Engineer: The target is EKC/KEOPS complex subunit CGI121 from Cicadellinae: MAVVKINLFNDKTLSCVLLTSVKNTSFLKKQLITGKLKCALVKPSLIVDLFQLHIAANKSVLANSLGKLTTKSVYTEILFNLSISKNISQSLVKFGIDDTDSDLIVLSFGDDSEVADIMMQIEGEIMDMAKLEDFTNETVVCKTYKISDSELSVSSLINLVVSKISTKDFVNY

The starting binder is a nanobody, numbered sequentially along its chain: QVQLQESGGGLVQAGGSLRLSCAASGSISSIYNETWYRQAPGKQREWVATMFSSDSLLYASSVEGRFTLSRDNAKNTVYLQMNSLKPEDTAVYYCNLLSAGVRYWGQGTQVTVSS

Structure prediction before any mutation:
């Protein structure tokens, strides 16, 4: 299916859609900045697996339910949570799409109608989420998460990434 | 410029079926998605279903399992097959498409489902 749904804390559901050949990324960014889109638009090159998105989104939902968001919205919080940086602006620039990106992942907590409204605005092609690994840049992921060859010798890339996301607040990287 | 023409509406008894058509004509370059909305009197326009260029489909939960989108590329036409119709499906049905940064709307076709 085009839309992958992930169950989260507090009966929230995350909808995830992988898109390629997107031609209107600048327009989409403008819509995000002006609040006309309520979603996160993430670089697929930095995403190893849906579990990475699951963990970051759950952290956002939990923080929101406790009134403890670090950023302005549940969606900017996902981008912040994906990053090991404690700098908000750096995290949003690193994991959010930019004007030159033609591949993206849509993340939305909206119902089917809200997801459809987002998807209708994207001039691109939907890709099966099972193809995510074709978009991942593992070299850049390892640099971004400061993952060494020795760490990879004893654990998988996805487990290392999730571990660093989960321990961000307690460890300096 | 793109023109959209809906057709296939009408009066049907509950449990019946209709097939709506949305035919696109004019200077069509790339179609990124095609969408059906409906609007009942006194209510806000409601999303029904969307077909994307990759033939991926989304349906509103109220119609999933009963309505089916299909496409005939030779005719530049999208069909909405509506089965197991209910009185609450009564509305004007509009099609819409996104092409080359512009969203085009049809004029609508009336569907009336009697009990």
């Amino acid at each position: 299916m085009a839309v992958v749904k992930i169950n989260l804390f507090n009966d929230k559901t995350l909808s995830c859609v992988l898109l390629t050949s997107v031609k209107n990324t600048s327009f989409l960014k403008k819509q995000l900045i002006t609040g006309k889109l309520k979603c996160a638009l993430v670089k697929p090159s930095l995403i190893v697996d849906l579990f990475q998105l699951h963990i970051a989104a759950n952290k956002s939902v939990l923080a929101n339910s406790l009134g403890k968001l670090t950023t302005k919205s549940v969606y900017t919080e996902i981008l912040f949570n994906l990053s090991i940086s404690k700098n908000i602006s750096q995290s949003l620039v690193k994991f959010g799409i930019d004007d030159t990106d033609s591949d993206l992942i849509v993340l939305s907590f909206g119902d089917d109608s809200e997801v459809a409204d987002i998807m209708m605005q994207i001039e691109g092609e939907i890709m099966d989420m099972a193809k995510l690994e074709d978009f991942t840049n593992e070299t850049v992921v390892c640099k971004t998460y400061k993952i060494s060859d020795s760490e990879l010798s004893v654990s998988s890339l996805i487990n290392l990434v999730v571990s660093k996301i989960s321990t961000k607040d307690f460890v300096n990287y | 410029q793109v023109q959209l023409q809906e057709s296939g509406g009408g009066l049907v008894q509950a449990g019946g079926s209709l097939r709506l058509s949305c035919a696109a004509s004019g200077s069509i370059s790339s179609i990124y998605n095609e969408t059906w909305y409906r609007q009942a009197p006194g209510k806000q326009r409601e999303w029904v279903a969307t077909m994307f260029s990759s033939d991926s489909l989304l349906y509103a939960s109220s119609v999933e399992g009963r309505f089916t989108l299909s496409r005939d590329n030779a005719k530049n036409t999208v069909y909405l097959q509506m089965n197991s119709l209910k009185p609450e499906d009564t509305a004007v049905y509009y099609c819409n498409l996104l092409s080359a940064g512009v969203r085009y709307w049809g004029q609508g076709t009336q569907v009336t489902v009697s009990s």

How does it sit?

Analyst: Structures and outcomes here are computed, not measured, and may be mistaken. The binder's N33, T35, Y37 and R103 gather around M120, on a target helix, and Y37 hydrogen-bonds to target D117. Framework W47 covers target D112, S113 and A116, while CDR2's F52 lies against target M119 and I126. CDR3 reaches E123 in the target's adjoining loop.

Engineer: The first trial makes L98F, S99Q, A100S and G101N in CDR3. L98 rests on target E123, G101's backbone bonds to it, A100 grazes it, and S99 has no steady partner. Should the binder stick better?

Analyst: Yes, predicted binding improves greatly, and all four mutations carry forward. F98 spreads across target F27, M120, Q121 and E123. N101 adds a hydrogen bond to target N24 and contact with F27, while S100 adds a backbone bond to E123. The pose shifts, and binder R103 forms a salt bridge with target D117. Fuller packing and added polar bonds probably help, though no mutation is isolated.

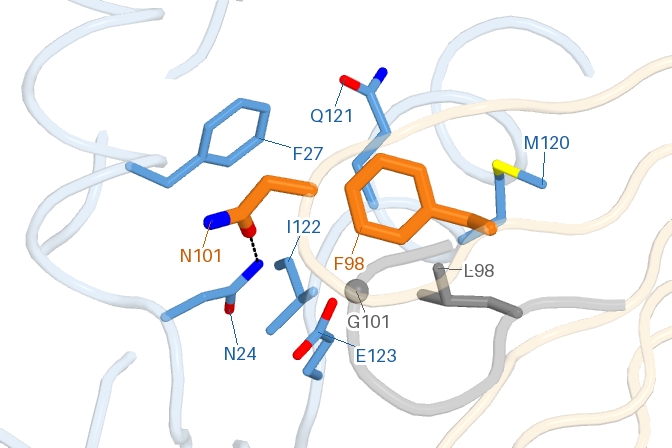
L98F and G101N near target N24, F27 and E123, with old side chains gray, new ones orange and target residues blue. Dashes in these pictures mark polar contacts in a single prediction; the text follows the consensus of the predictions, so the two can differ.

Engineer: Do T35I and S56G hurt or help? T35 in CDR1 brushes target M120, and S56 in CDR2 contacts target I126.

Analyst: Neither, by prediction, so the best design so far stays. I35 packs against target A116 and M120, while G56 loses its contact. The changes may cancel.

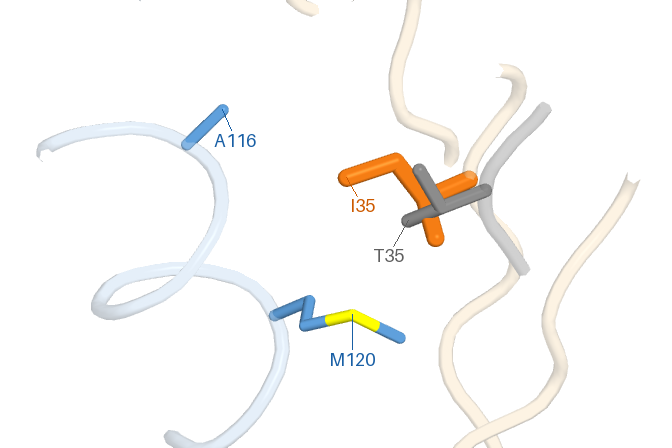
T35I beside target A116 and M120.

Engineer: Would you expect I31H, N33M, T50L and F98H to loosen the hold? I31 skims target K23 and E123, T50 skims M120, N33 bonds to the backbone of M120 and I122, and F98 spans F27 to E123.

Analyst: Yes, the predicted hold loosens sharply. H31 meets target E123 and L50 meets M119, but M33 and H98 touch only M120. Methionine cannot replace asparagine's hydrogen bonds, and binder residues 100 and 101 lose theirs too, which probably outweighs the new packing.

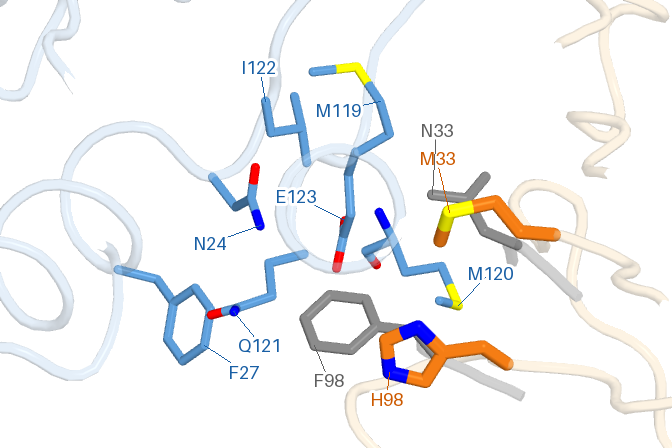
F98H and N33M near target F27, M120 and I122.

Engineer: Are I31Y, S54Y, F98L and N101L a gain or a loss? I31 grazes target K23 and E123, S54 contacts E125, and F98 and N101 share F27.

Analyst: Seemingly a large loss, with no reliable pose predicted. Removing F98's ring and N101's amide is a plausible cause.

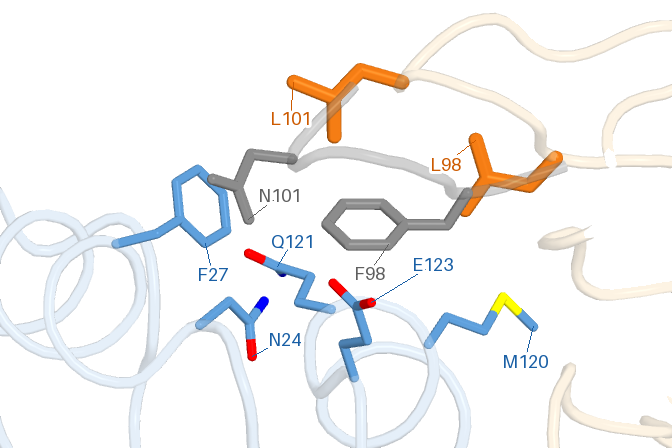
F98L and N101L near target N24, F27 and M120.

Engineer: L58 in CDR2 brushes target A2 and V3, and S100's backbone bonds to E123. Do L58Y and S100I improve sticking?

Analyst: No, predicted binding is much worse, and the placement becomes uncertain. The earlier contacts don't explain why.

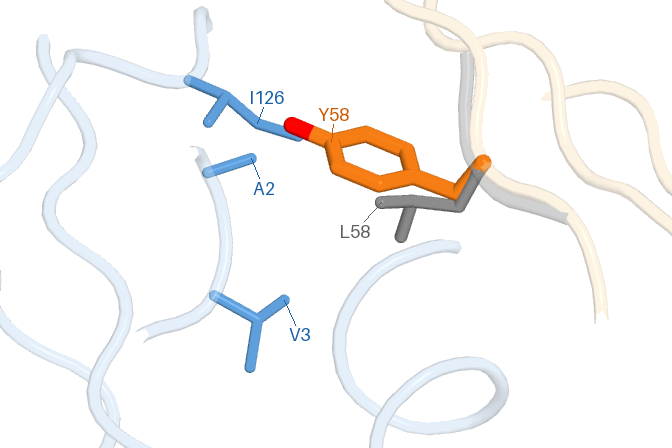
L58Y, laid onto the earlier design's pose, near target A2, V3 and I126.

Engineer: Say whether F52P and F98I hurt or help. F52 covers target M119 and I126, and F98 covers the patch around F27 and M120.

Analyst: They are predicted to hurt badly, leaving no dependable pose. Two packing rings disappear, and proline may also distort CDR2.

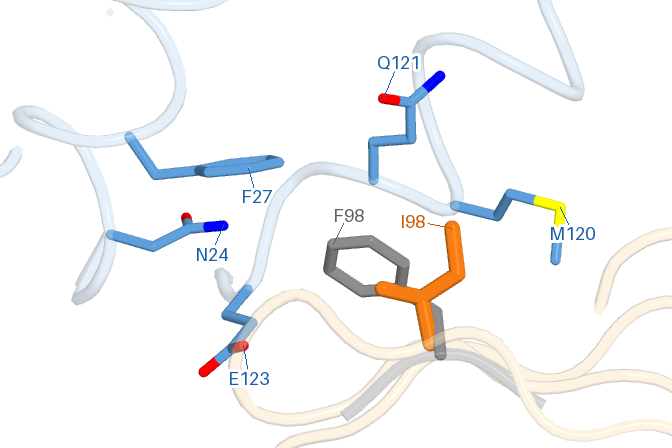
F98I near target F27, M120 and Q121.

Engineer: Would N33R, F52Y, F98Y and N101Y weaken the hold? N33 bonds to the target's backbone, F52 rests on M119 and I126, F98 on F27 and M120, and N101 bonds to N24.

Analyst: Yes, heavily in the prediction, with no trustworthy pose. Replacing both bonding asparagines with bulky residues may be responsible, but the four effects cannot be separated.

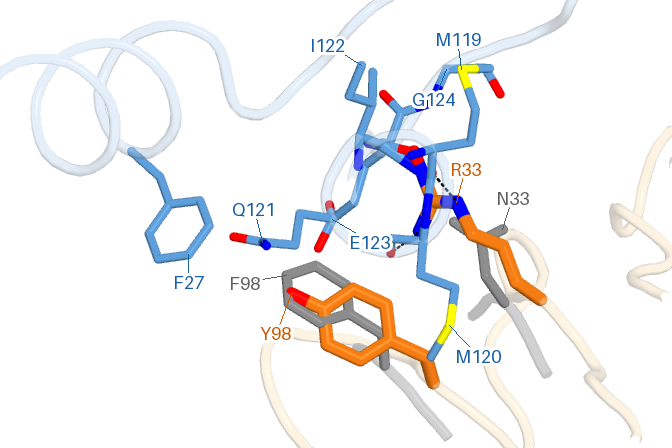
N33R and F98Y near target F27, M120 and I122.

Engineer: Gain or loss for F52S and N96Y? F52 lies on target M119 and I126, while N96 in CDR3 just reaches M120.

Analyst: A large predicted loss. Y96 packs against target M120, but binder R103 loses that contact, and S52 has no steady partner. Serine probably leaves the greasy M119 and I126 surface uncovered.

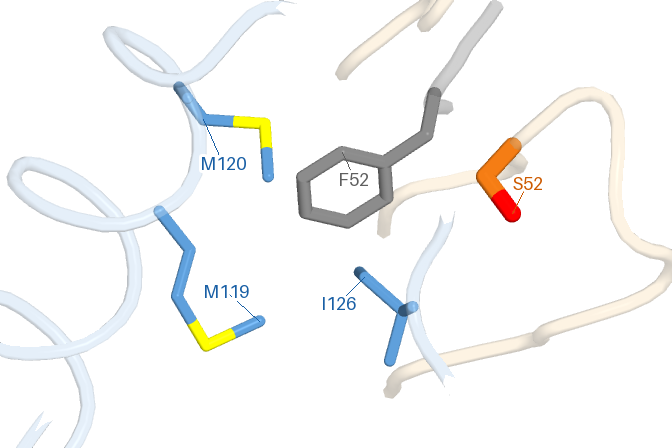
F52S beside target M119, M120 and I126.

Engineer: I31 and Q99 both graze target E123, and I31 also grazes K23. Do I31K and Q99L make the binder stick better?

Analyst: No, computed binding falls steeply. Neither new residue holds a contact, binder N33 loses its bond to target I122, and F98 leaves F27 and E123. These peripheral positions may influence how their neighbours sit.

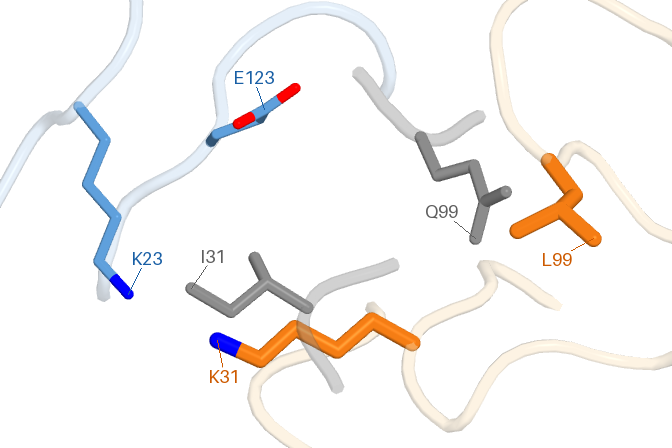
I31K and Q99L near target K23 and E123.

Engineer: Do F52M, F98M, S100L and R103N help or hurt? F52 contacts target M119 and I126, F98 spans F27 to E123, S100 bonds to E123, and R103 pairs with D117.

Analyst: They hurt greatly, by prediction. M52 still packs and L100 keeps the backbone bond, but M98 misses target F27 and M120, and neutral N103 has no salt bridge. Those two losses are the likeliest causes.

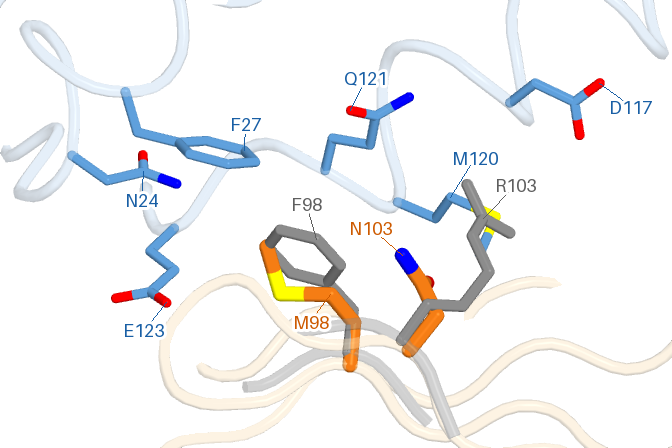
F98M and R103N near target F27, D117 and M120.

Engineer: Would N33S, L58M, S100H and N101W loosen it? L58 skims target A2 and V3, while the others bond to the target, N33 at M120 and I122, S100 at E123, and N101 at N24 and E123.

Analyst: Yes, the expected hold is far weaker, and no clear pose emerges. Serine may be too short for N33's bonds, and tryptophan too bulky beside target N24.

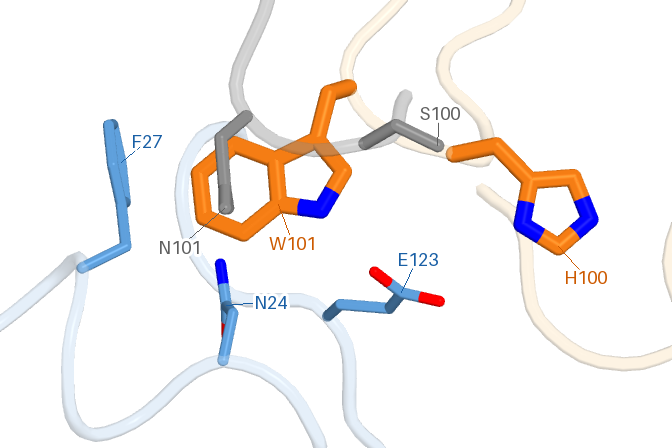
N101W and S100H near target N24, F27 and E123.

Engineer: Are Q99H and S100Y a gain or a loss? Q99 brushes target E123, and S100 bonds to it through the backbone.

Analyst: Seemingly a wash in predicted binding, so neither is kept. Both contacts persist. A backbone bond needs no particular side chain, which may explain why tyrosine fits, and bulk alone at 100 is unlikely to explain the earlier losses.

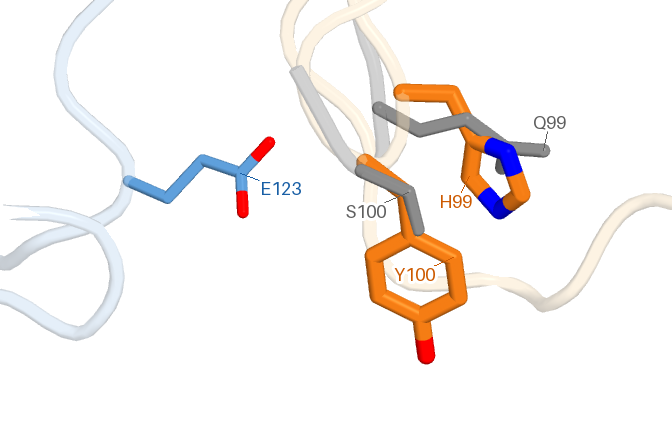
S100Y and Q99H beside target E123.

Engineer: Do I31S and F52Y improve sticking? I31 grazes target K23 and E123, and F52 covers M119 and I126.

Analyst: Yes, predicted binding improves, and both join the best design so far. Y52 keeps the packing and adds a hydrogen bond to target M119's backbone, while S31 only brushes K23. Binder W47 gains a backbone bond to target S113. The tyrosine hydroxyl plausibly helps, though I31S may contribute.

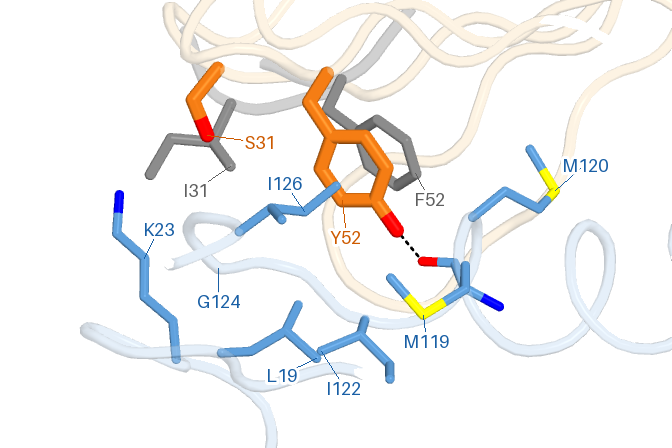
F52Y and I31S near target K23, M119 and I126.

Engineer: Say whether S31Y, T35Y, N96Y and R103K hurt or help. S31 skims target K23, T35 skims M120, N96 packs there, and R103 contacts both M120 and D117.

Analyst: The prediction is that they hurt severely. Y35 and Y96 press on target M120, but Y31 and K103 have no steady partners, and binder N33 trades its usual bonds for one to target G124. The rings may crowd the site, and lysine's charge does not preserve the salt bridge here.

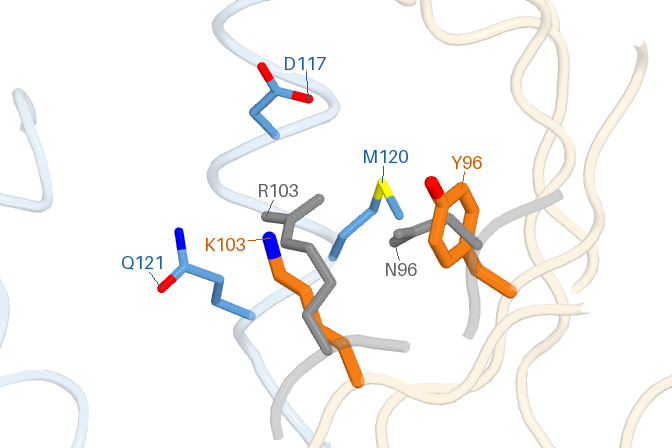
R103K and N96Y near target D117, M120 and Q121.

Engineer: Would Y52G and N101K loosen the hold? Y52 bonds to target M119 and covers I126, while N101 contacts N24, F27 and E123.

Analyst: Yes, the modelled hold drops sharply, with no credible pose. Glycine removes both ring and hydroxyl, and lysine probably cannot mimic the short amide.

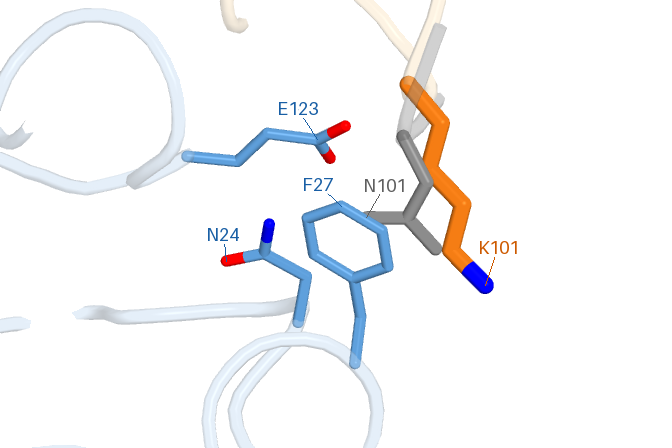
N101K near target N24, F27 and E123.

Engineer: Gain or loss for N101Y and R103N? N101 bonds to target N24, and R103 pairs with D117.

Analyst: A large predicted loss, with the binder's position unresolved. Giving up polar anchors on both sides of F98 is a likely reason.

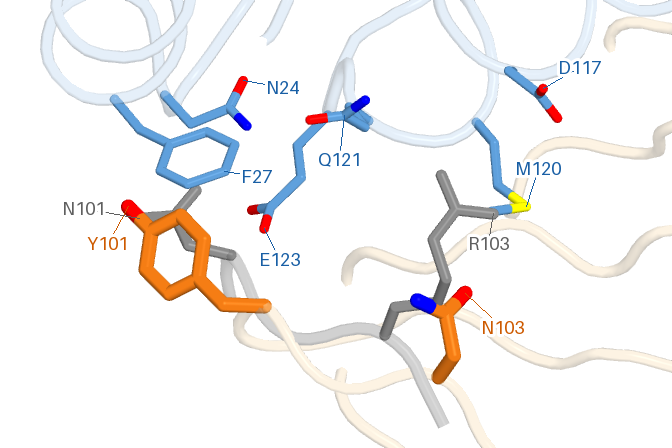
N101Y and R103N near target N24, F27 and D117.

Engineer: Which design is best overall?

Analyst: The one with I31S, F52Y, L98F, S99Q, A100S and G101N, which has a confidently modelled interface and far better predicted binding than the start: QVQLQESGGGLVQAGGSLRLSCAASGSISSSYNETWYRQAPGKQREWVATMYSSDSLLYASSVEGRFTLSRDNAKNTVYLQMNSLKPEDTAVYYCNLFQSNVRYWGQGTQVTVSS

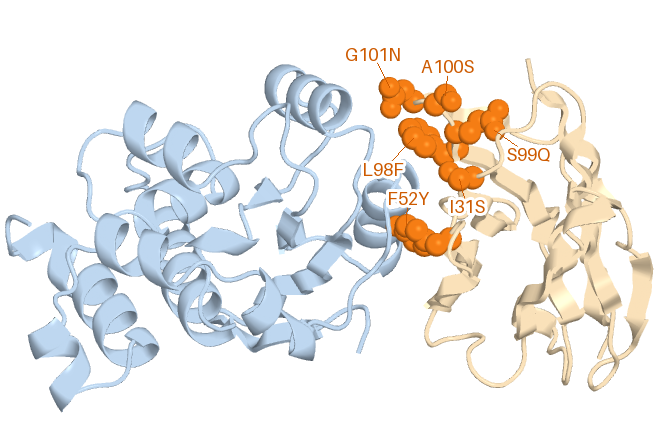
The final complex, with the target pale blue, the binder pale orange and side chains that differ from the start as orange spheres.

Engineer: What does this target want from a binder?

Analyst: The predictions favor aromatic packing surrounded by well-placed polar bonds. That means phenylalanine at binder position 98, over target F27 and M120, and tyrosine at 52, over M119 and I126. They favor asparagine at 33 for the target's backbone, asparagine at 101 for N24, and arginine at 103 for D117. Framework Y37 and W47 support the helix contact, and the backbone at 100 and 101 holds target E123.

They disfavor removing either ring, replacing those asparagines or the arginine, and crowding target M120 with extra tyrosines. Because mutations always come in groups, each single-position preference remains an inference.